# A nanobody against a DUF6966 protein, mutation by mutation

A tryptophan on a helix marks our site on a DUF6966 domain-containing protein from Gammaproteobacteria. Around it lie glycine-containing loops, aspartates, a methionine and other aromatic rings.

Target sequence: MKIAVTVRRKQLRALTEYLELLCELLRLDSQCGWTTHFEHSLSVANRLLETGFEQVELNELSLSIRSVYGGMGSFNDYVPLVDTPAYRAWRRQHADADRVTSKVYDAALALMTIGGQNA

Starting nanobody: QVQLQESGGGLVQAGGSLRLSCAASERLSSFYTVGWFRQGPGKEREFAAAINWRSGKTYYADSVKGRFTISRDNDKNTVYLQMNSLKPDDTAVYYCAALRIFYGGGGFEPSQFDYWGQGTQVTVSS

Backbone model:
Amino acid sequence: MKIAVTVRRKQLRALTEYLELLCELLRLDSQCGWTTHFEHSLSVANRLLETGFEQVELNELSLSIRSVYGGMGSFNDYVPLVDTPAYRAWRRQHADADRVTSKVYDAALALMTIGGQNA
Amino acid sequence: QVQLQESGGGLVQAGGSLRLSCAASERLSSFYTVGWFRQGPGKEREFAAAINWRSGKTYYADSVKGRFTISRDNDKNTVYLQMNSLKPDDTAVYYCAALRIFYGGGGFEPSQFDYWGQGTQVTVSS
């Protein structure tokens, strides 16, 4: 079943919002090597919102984002640096940012068509 | 220059126990992950156990789960590997390894770790 373009646009906007939060978090953490990956993902998501998109471009974005998530030791296991003043300040401003890493994954997954061969 | 030094290896009878230690020339808390790899005779170096320094979460290879326990002592700046119920197949050189930047792809592959000790021999006789 194909999803309407208006629904996909809302999903992409939600993904962009979670990516912005995640990128803010990762910029605070010099021990994370994935910051530029997610910044690139955010750049692509913003471009697609601005220019419009085809489903294949959403699928590619989704696969790229999710490619760093996986089993043991992947980004699924990323633990933010919780003991710095900067992180604590950021958390106070973003009380709803718990699980932002999984929210990015879920929002990226939502971009793909379920029940079809991803177009 | 980061230096990691293992100790505690030796010869032990099957079913026995050993405790390995890893000390570092800098605070182990400066690393994202510290762990143990092992290399048996004629085999590739393989993951055994790791600990995430921020959360204390531990990870184990399936072959050692339930028998090995990784732990840390911040005061002594040391990581331990308690090895119980040892089998001849556990015979290997055991390496302490550390990862400063979380950049790995998953599965705790040797190529993800930038800092290595020289290794300590563990021999389990039948």

None of these binders has been made or tested; structures and outcomes alike are computed. Numbering is sequential along each chain, with no antibody scheme. Every mutation is in the binder, and each variant is compared with the template, the best design so far.

## CDR2 and the target's Asp29

Does asparagine in place of Arg54 reduce affinity for the target?

Prediction: Yes, greatly, so Arg54 stays. This CDR2 arginine forms a salt bridge with target Asp29, hydrogen-bonds to target Gln31 and the Val79 backbone, and rests against that valine. Short, neutral asparagine probably cannot span these partners, and no convincing complex emerges.

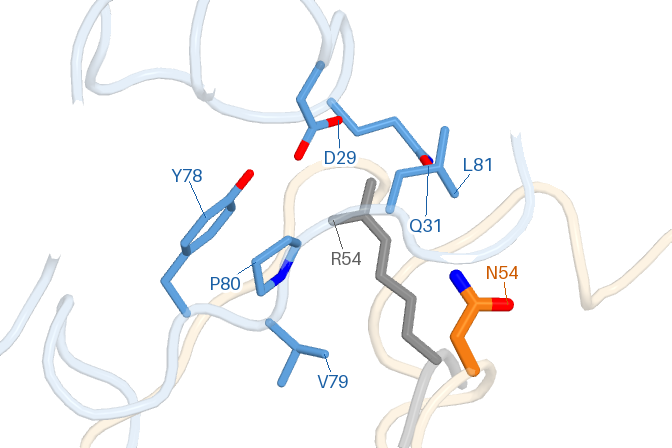
Asparagine (new, orange) in place of Arg54 (old, gray), overlaid on the template's pose, with target Asp29, Gln31 and Val79 in blue. Each close-up shows one of several predicted models, with close polar atoms joined by dashes; the discussion ignores those that don't recur across predictions.

## CDR3 along the target's glycines

What would you expect histidine in place of Phe102 to do to binding?

Prediction: Probably strengthen it; this becomes the template. Phe102 touches target Trp34, Ser74, Phe75 and Tyr78 and pairs its backbone with target Gln31 and Gly33. The smaller, more polar histidine keeps only the Trp34 contact. Binder Tyr32, Lys57 and Tyr59 gain packing, but hydrogen bonds disappear elsewhere, so the contacts do not readily explain the improvement.

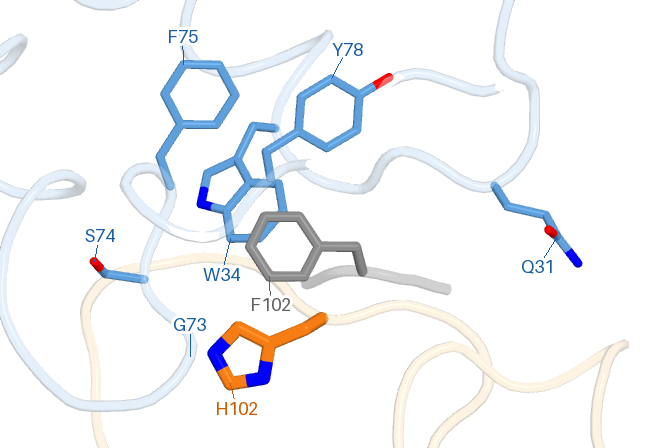
Histidine in place of Phe102, with target Trp34, Phe75 and Tyr78.

Consider alanine in place of Gly106 and serine in place of Gly107: better binder, worse, or equivalent?

Prediction: Much worse, with no reliable binding arrangement. The glycines hydrogen-bond, backbone to backbone, with target Gly70 and Met72 respectively. Side chains may crowd this close approach or restrict the loop's shape.

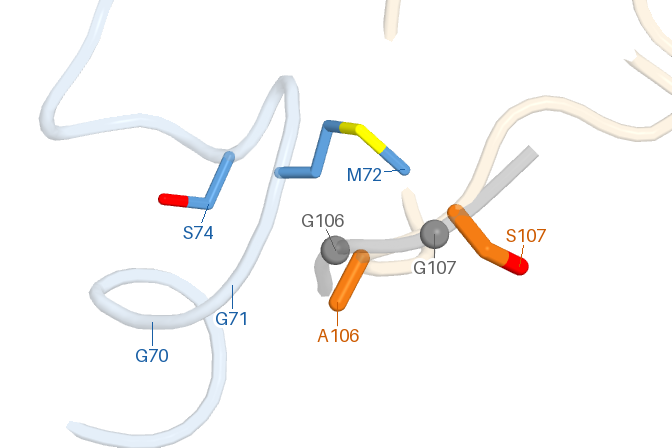
Alanine and serine in place of Gly106 and Gly107, with target Gly70 and Met72.

Do methionine in place of Thr33 and phenylalanine in place of His102 reduce affinity?

Prediction: No, they raise it, and both carry forward. Phe102 recovers its backbone bonds and contacts target Trp34, Gly73, Asp77 and Tyr78. The new template differs from the start only by Met33, in CDR1, so the gain over the start belongs to methionine. Neither residue at 33 steadily touches the target; perhaps methionine supports the binder's loops.

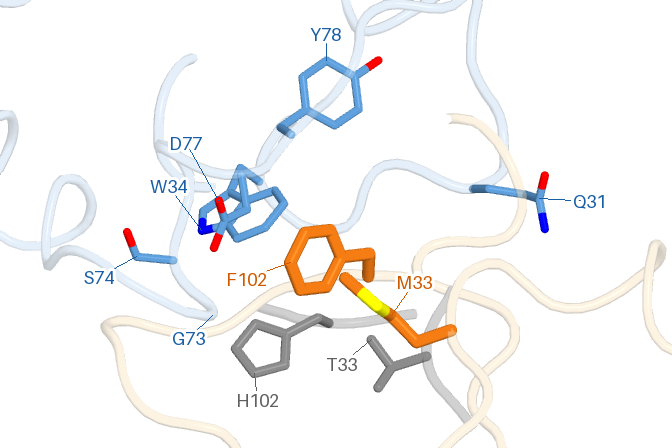
Methionine and phenylalanine in place of Thr33 and His102, with target Trp34 and Tyr78.

What should alanine in place of Arg100 and tyrosine in place of Ile101 do to binding?

Prediction: Probably weaken it sharply. Arg100's backbone bond to target Gln31 gives way to a glancing contact, and binder Gly104 loses its bond to target Trp34. Tyrosine retains isoleucine's contact with target Gln31 and adds target Ser30, apparently too little compensation.

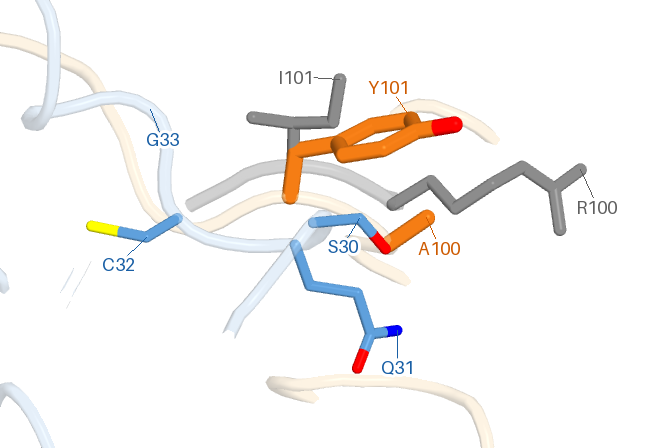
Alanine and tyrosine in place of Arg100 and Ile101, with target Ser30 and Gln31.

Is a variant with leucine in place of Ile101 and histidine in place of Tyr103 better, worse, or equivalent?

Prediction: Far worse, and its placement is uncertain. Ile101 lies against target Gln31, and Tyr103 against target Gly33 and Trp34. Either altered branching or the smaller ring could spoil that fit.

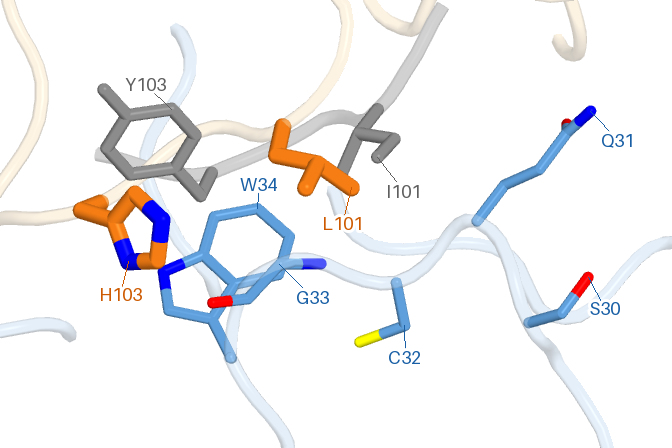
Leucine and histidine in place of Ile101 and Tyr103, with target Gln31, Gly33 and Trp34.

Do threonine in place of Met33 and phenylalanine in place of Tyr103 lower affinity?

Prediction: Yes, greatly. Without its hydroxyl, the ring at 103 still touches target Gly33 but loses target Trp34. The helpful methionine also goes, so we cannot blame the hydroxyl alone.

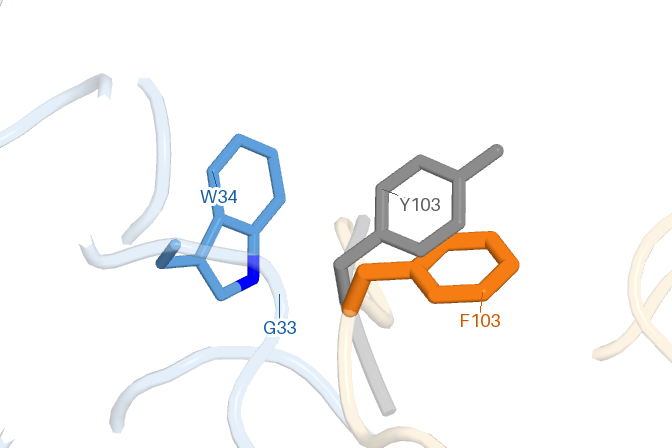
Phenylalanine in place of Tyr103, with target Gly33 and Trp34.

## CDR1 and CDR2 beside the target's Asp77 to Val79

Take valine in place of Asn52 and histidine in place of Tyr59: better, worse, or equivalent?

Prediction: A much worse binder, without a dependable fit. In the template's CDR2, Asn52 grazes target Asp77 and Val79, while Tyr59 rests on target Met72 and Asp77. Valine's side chain cannot hydrogen-bond and histidine covers less surface; either could matter.

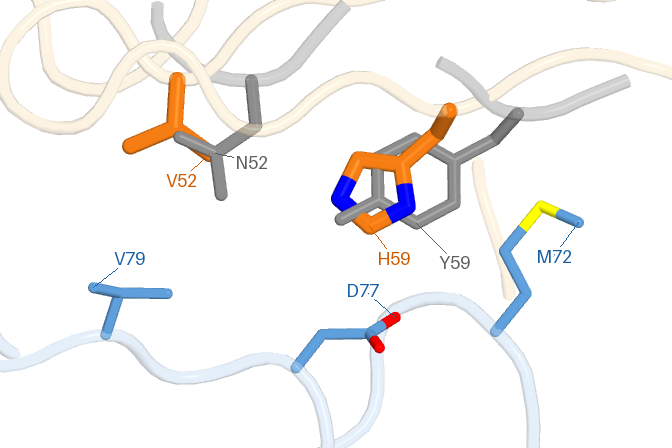
Valine and histidine in place of Asn52 and Tyr59, with target Met72, Asp77 and Val79.

How would you expect binding to respond to methionine in place of Ser30 and tyrosine in place of Ser55?

Prediction: It probably weakens greatly, and no clear complex results. Binder Ser30, in CDR1, bonds through its backbone to target Gln31, and Ser55 just brushes target Val79. One or both positions may lack room for bulk.

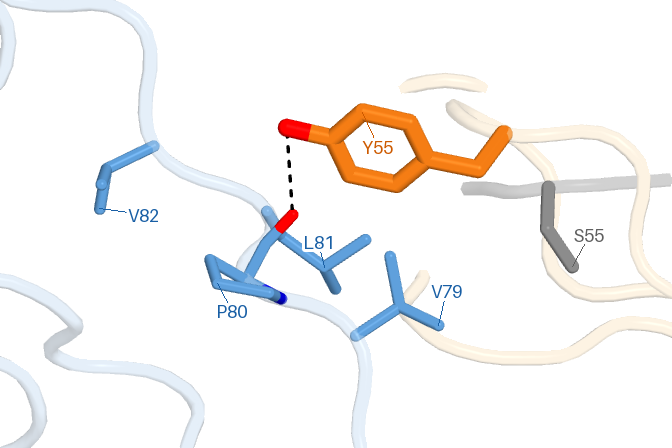
Tyrosine in place of Ser55, with target Val79, Pro80 and Leu81.

How do you rate phenylalanine in place of Tyr32 with glutamine in place of Phe102: better, worse, or equivalent?

Prediction: Worse. Tyr32 touches target Gln31 and Tyr78 and hydrogen-bonds to the target's Val79 backbone, which phenylalanine's ring cannot do. Gln102 loses Phe102's backbone bonds, and both new residues touch only target Trp34.

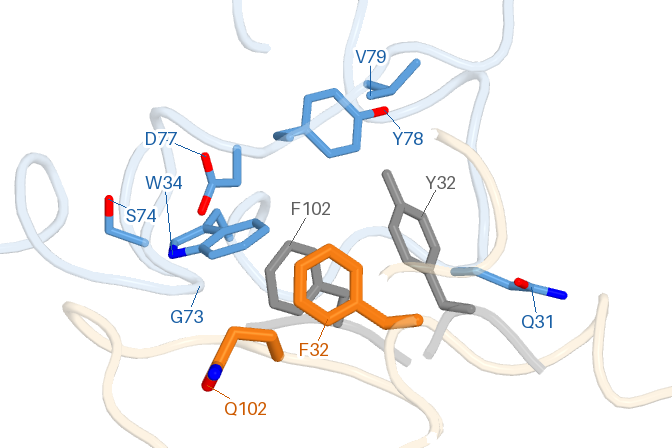
Phenylalanine and glutamine in place of Tyr32 and Phe102, with target Trp34, Tyr78 and Val79.

Does isoleucine in place of Tyr32 reduce affinity?

Prediction: Yes, severely, leaving no trustworthy pose. This single mutation shows that position 32 matters. Branched isoleucine offers neither a flat ring for target Tyr78 nor a hydroxyl for the target's backbone, which plausibly explains the loss.

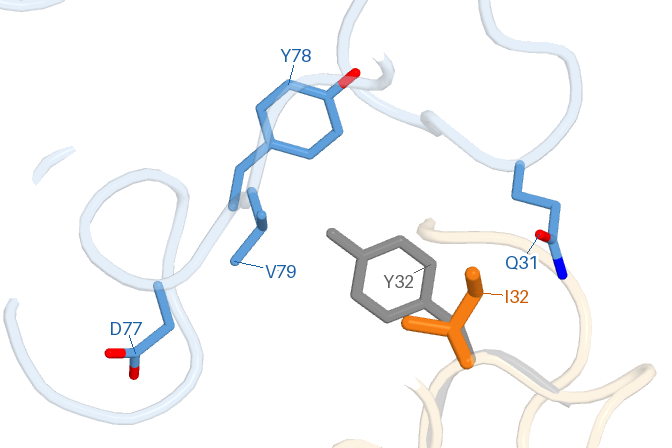
Isoleucine in place of Tyr32, overlaid on the template's pose, with target Gln31, Tyr78 and Val79.

## CDR3 and its neighbours, from the target's Trp34 to Met72

What might lysine in place of Arg100 and asparagine in place of Tyr103 do to binding?

Prediction: Probably strengthen it; both join the template. Lysine preserves the positive charge and the backbone bond to target Gln31. Asparagine keeps contact with target Gly33 but gives up target Trp34, and the binder's framework Phe47 leaves target Met72. These contacts do not explain the gain, and neither mutation can take sole credit.

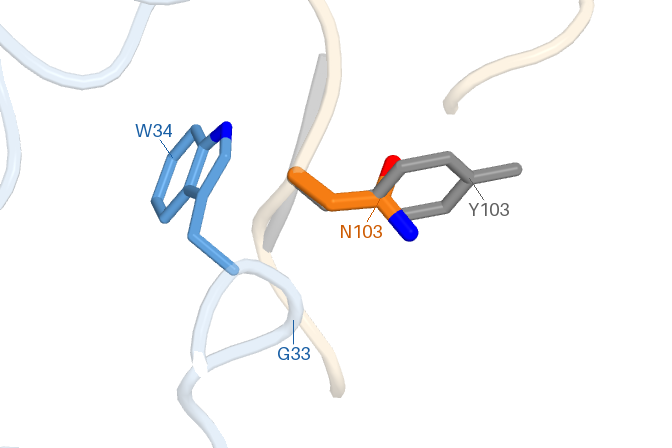
Asparagine in place of Tyr103, with target Gly33 and Trp34.

Weigh tryptophan in place of Ser55 with tyrosine in place of Phe108: better, worse, or equivalent?

Prediction: Far worse, with no settled placement. Ser55, which skims target Val79, again becomes bulky. Phe108 sits against target Met72 and Gly73, where a hydroxyl may be unwelcome. Either could be responsible.

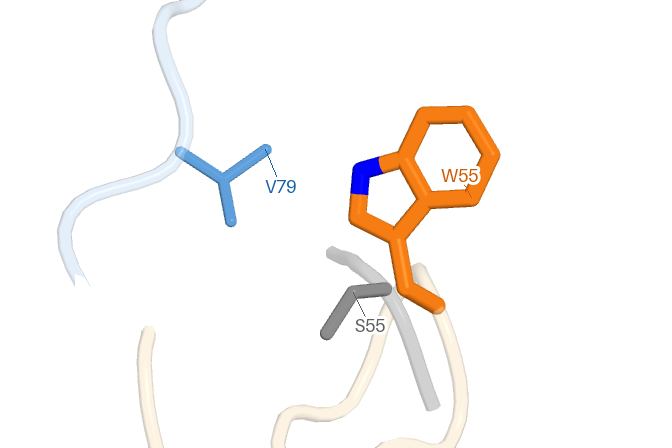
Tryptophan in place of Ser55, overlaid on the template's pose, with target Val79.

Do arginine in place of Tyr32 and tyrosine in place of Phe102 cost affinity?

Prediction: Yes, a great deal, and the complex becomes uncertain. A flexible, charged chain replaces the ring against target Tyr78, while the added hydroxyl at 102 may not fit near target Trp34.

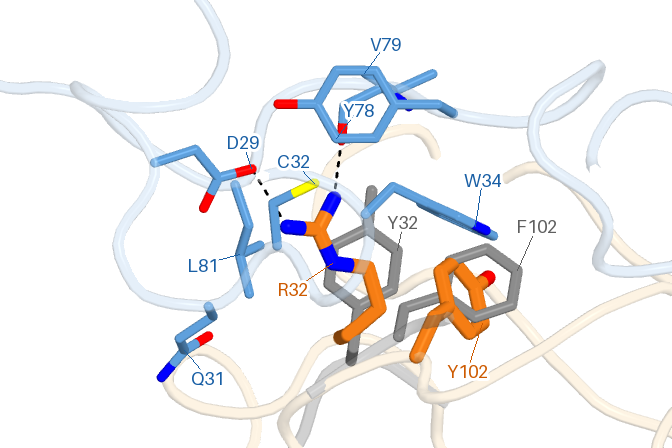
Arginine and tyrosine in place of Tyr32 and Phe102, with target Gln31, Trp34 and Tyr78.

What, if anything, should leucine in place of Phe108 do to binding?

Prediction: Probably weaken it greatly. Leucine still touches target Met72 but misses target Gly73, although binder Phe47 regains contact with that methionine. Hydrophobicity alone seems insufficient; a broad, flat ring probably covers the glycine better.

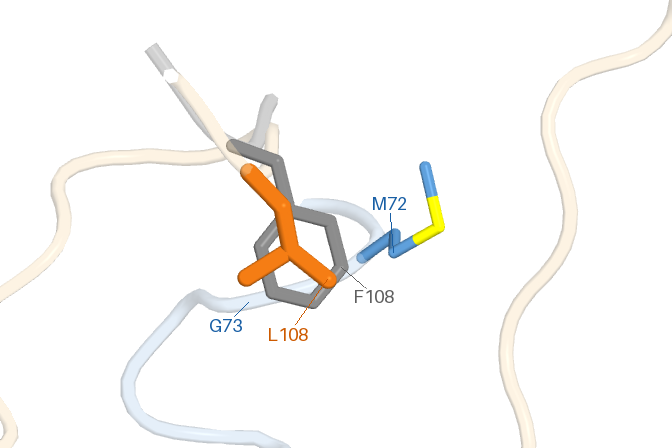
Leucine in place of Phe108, with target Met72 and Gly73.

Do serine in place of Asn103 and tryptophan in place of Phe108 make a better, worse, or equivalent binder?

Prediction: Worse. Serine keeps contact with target Gly33, tryptophan with target Met72 and Gly73, and binder Gly105 even gains a backbone bond to target Gly70. The contacts leave this decline unexplained.

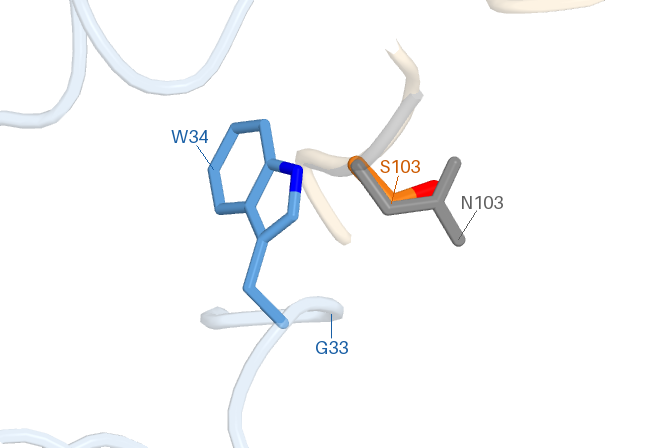
Serine in place of Asn103, with target Gly33 and Trp34.

Does affinity fall with threonine in place of Met33 and glutamate in place of Gln112?

Prediction: Yes, steeply, with no credible complex. Gln112 hydrogen-bonds to the target's Gly73 backbone, and charged glutamate lacks its amide donor. Losing Met33 may also contribute.

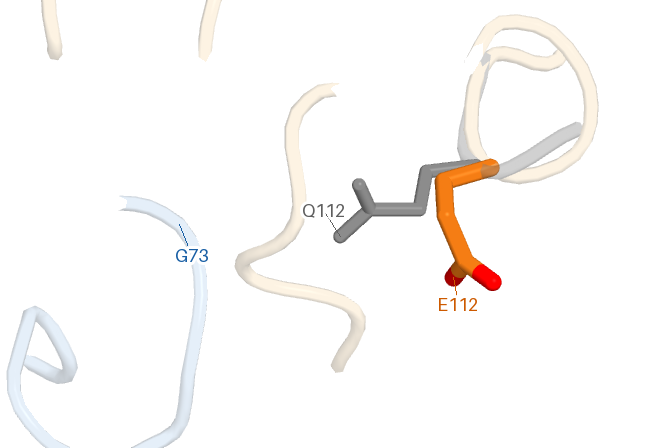
Glutamate in place of Gln112, overlaid on the template's pose, with target Gly73.

What would histidine in place of Phe102 and glycine in place of Asn103 do to binding?

Prediction: Probably weaken it greatly. His102 keeps the backbone pairing and bonds to target Gly73, but loses target Asp77 and Tyr78. Gly103 trades contact with target Gly33 for a backbone bond to target Trp34, and binder Tyr32 releases target Tyr78 and Val79. Since histidine helps in the starting design, glycine's flexibility or the changed template may account for the difference.

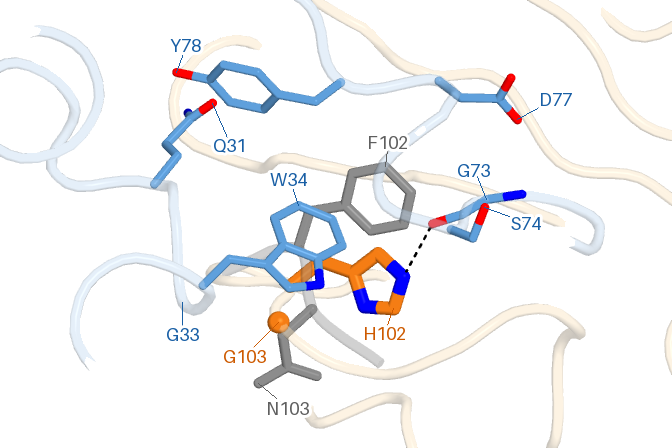
Histidine and glycine in place of Phe102 and Asn103, with target Trp34, Gly73 and Tyr78.

## The whole interface

The best design has methionine in place of Thr33, lysine in place of Arg100 and asparagine in place of Tyr103. It is predicted to bind far better than the start, in a confidently modelled complex.

Final sequence: QVQLQESGGGLVQAGGSLRLSCAASERLSSFYMVGWFRQGPGKEREFAAAINWRSGKTYYADSVKGRFTISRDNDKNTVYLQMNSLKPDDTAVYYCAALKIFNGGGGFEPSQFDYWGQGTQVTVSS

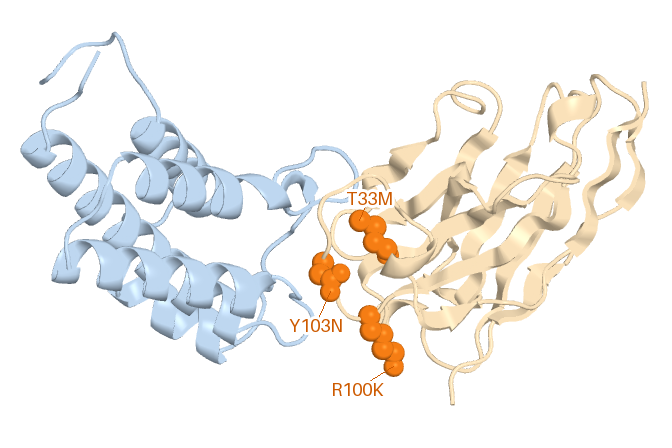
The final complex, target pale blue and binder pale orange, with side chains that differ from the start as orange spheres.

What does this target want? The predictions favor a long, positive side chain at binder position 54 for target Asp29, tyrosine at 32 for target Tyr78 and Val79, and phenylalanine at 108 over target Met72 and Gly73. Methionine at 33 helps, apparently indirectly. Beside target Trp34, they favor a ring at 102: phenylalanine in the best design, though histidine helps in one setting.

The favored design also pairs Lys100 with Asn103, surrounds target Asp77 with Asn52, Lys57 and Tyr59, and keeps Ile101, Gly106, Gly107 and Gln112 in a CDR3 that lies close along the target's backbone. The predictions argue against shortening Arg54 or replacing the rings at 32 and 108 with aliphatic chains. Less certainly, because those mutations come in pairs, they discourage bulk at 55 and side chains at 106 and 107.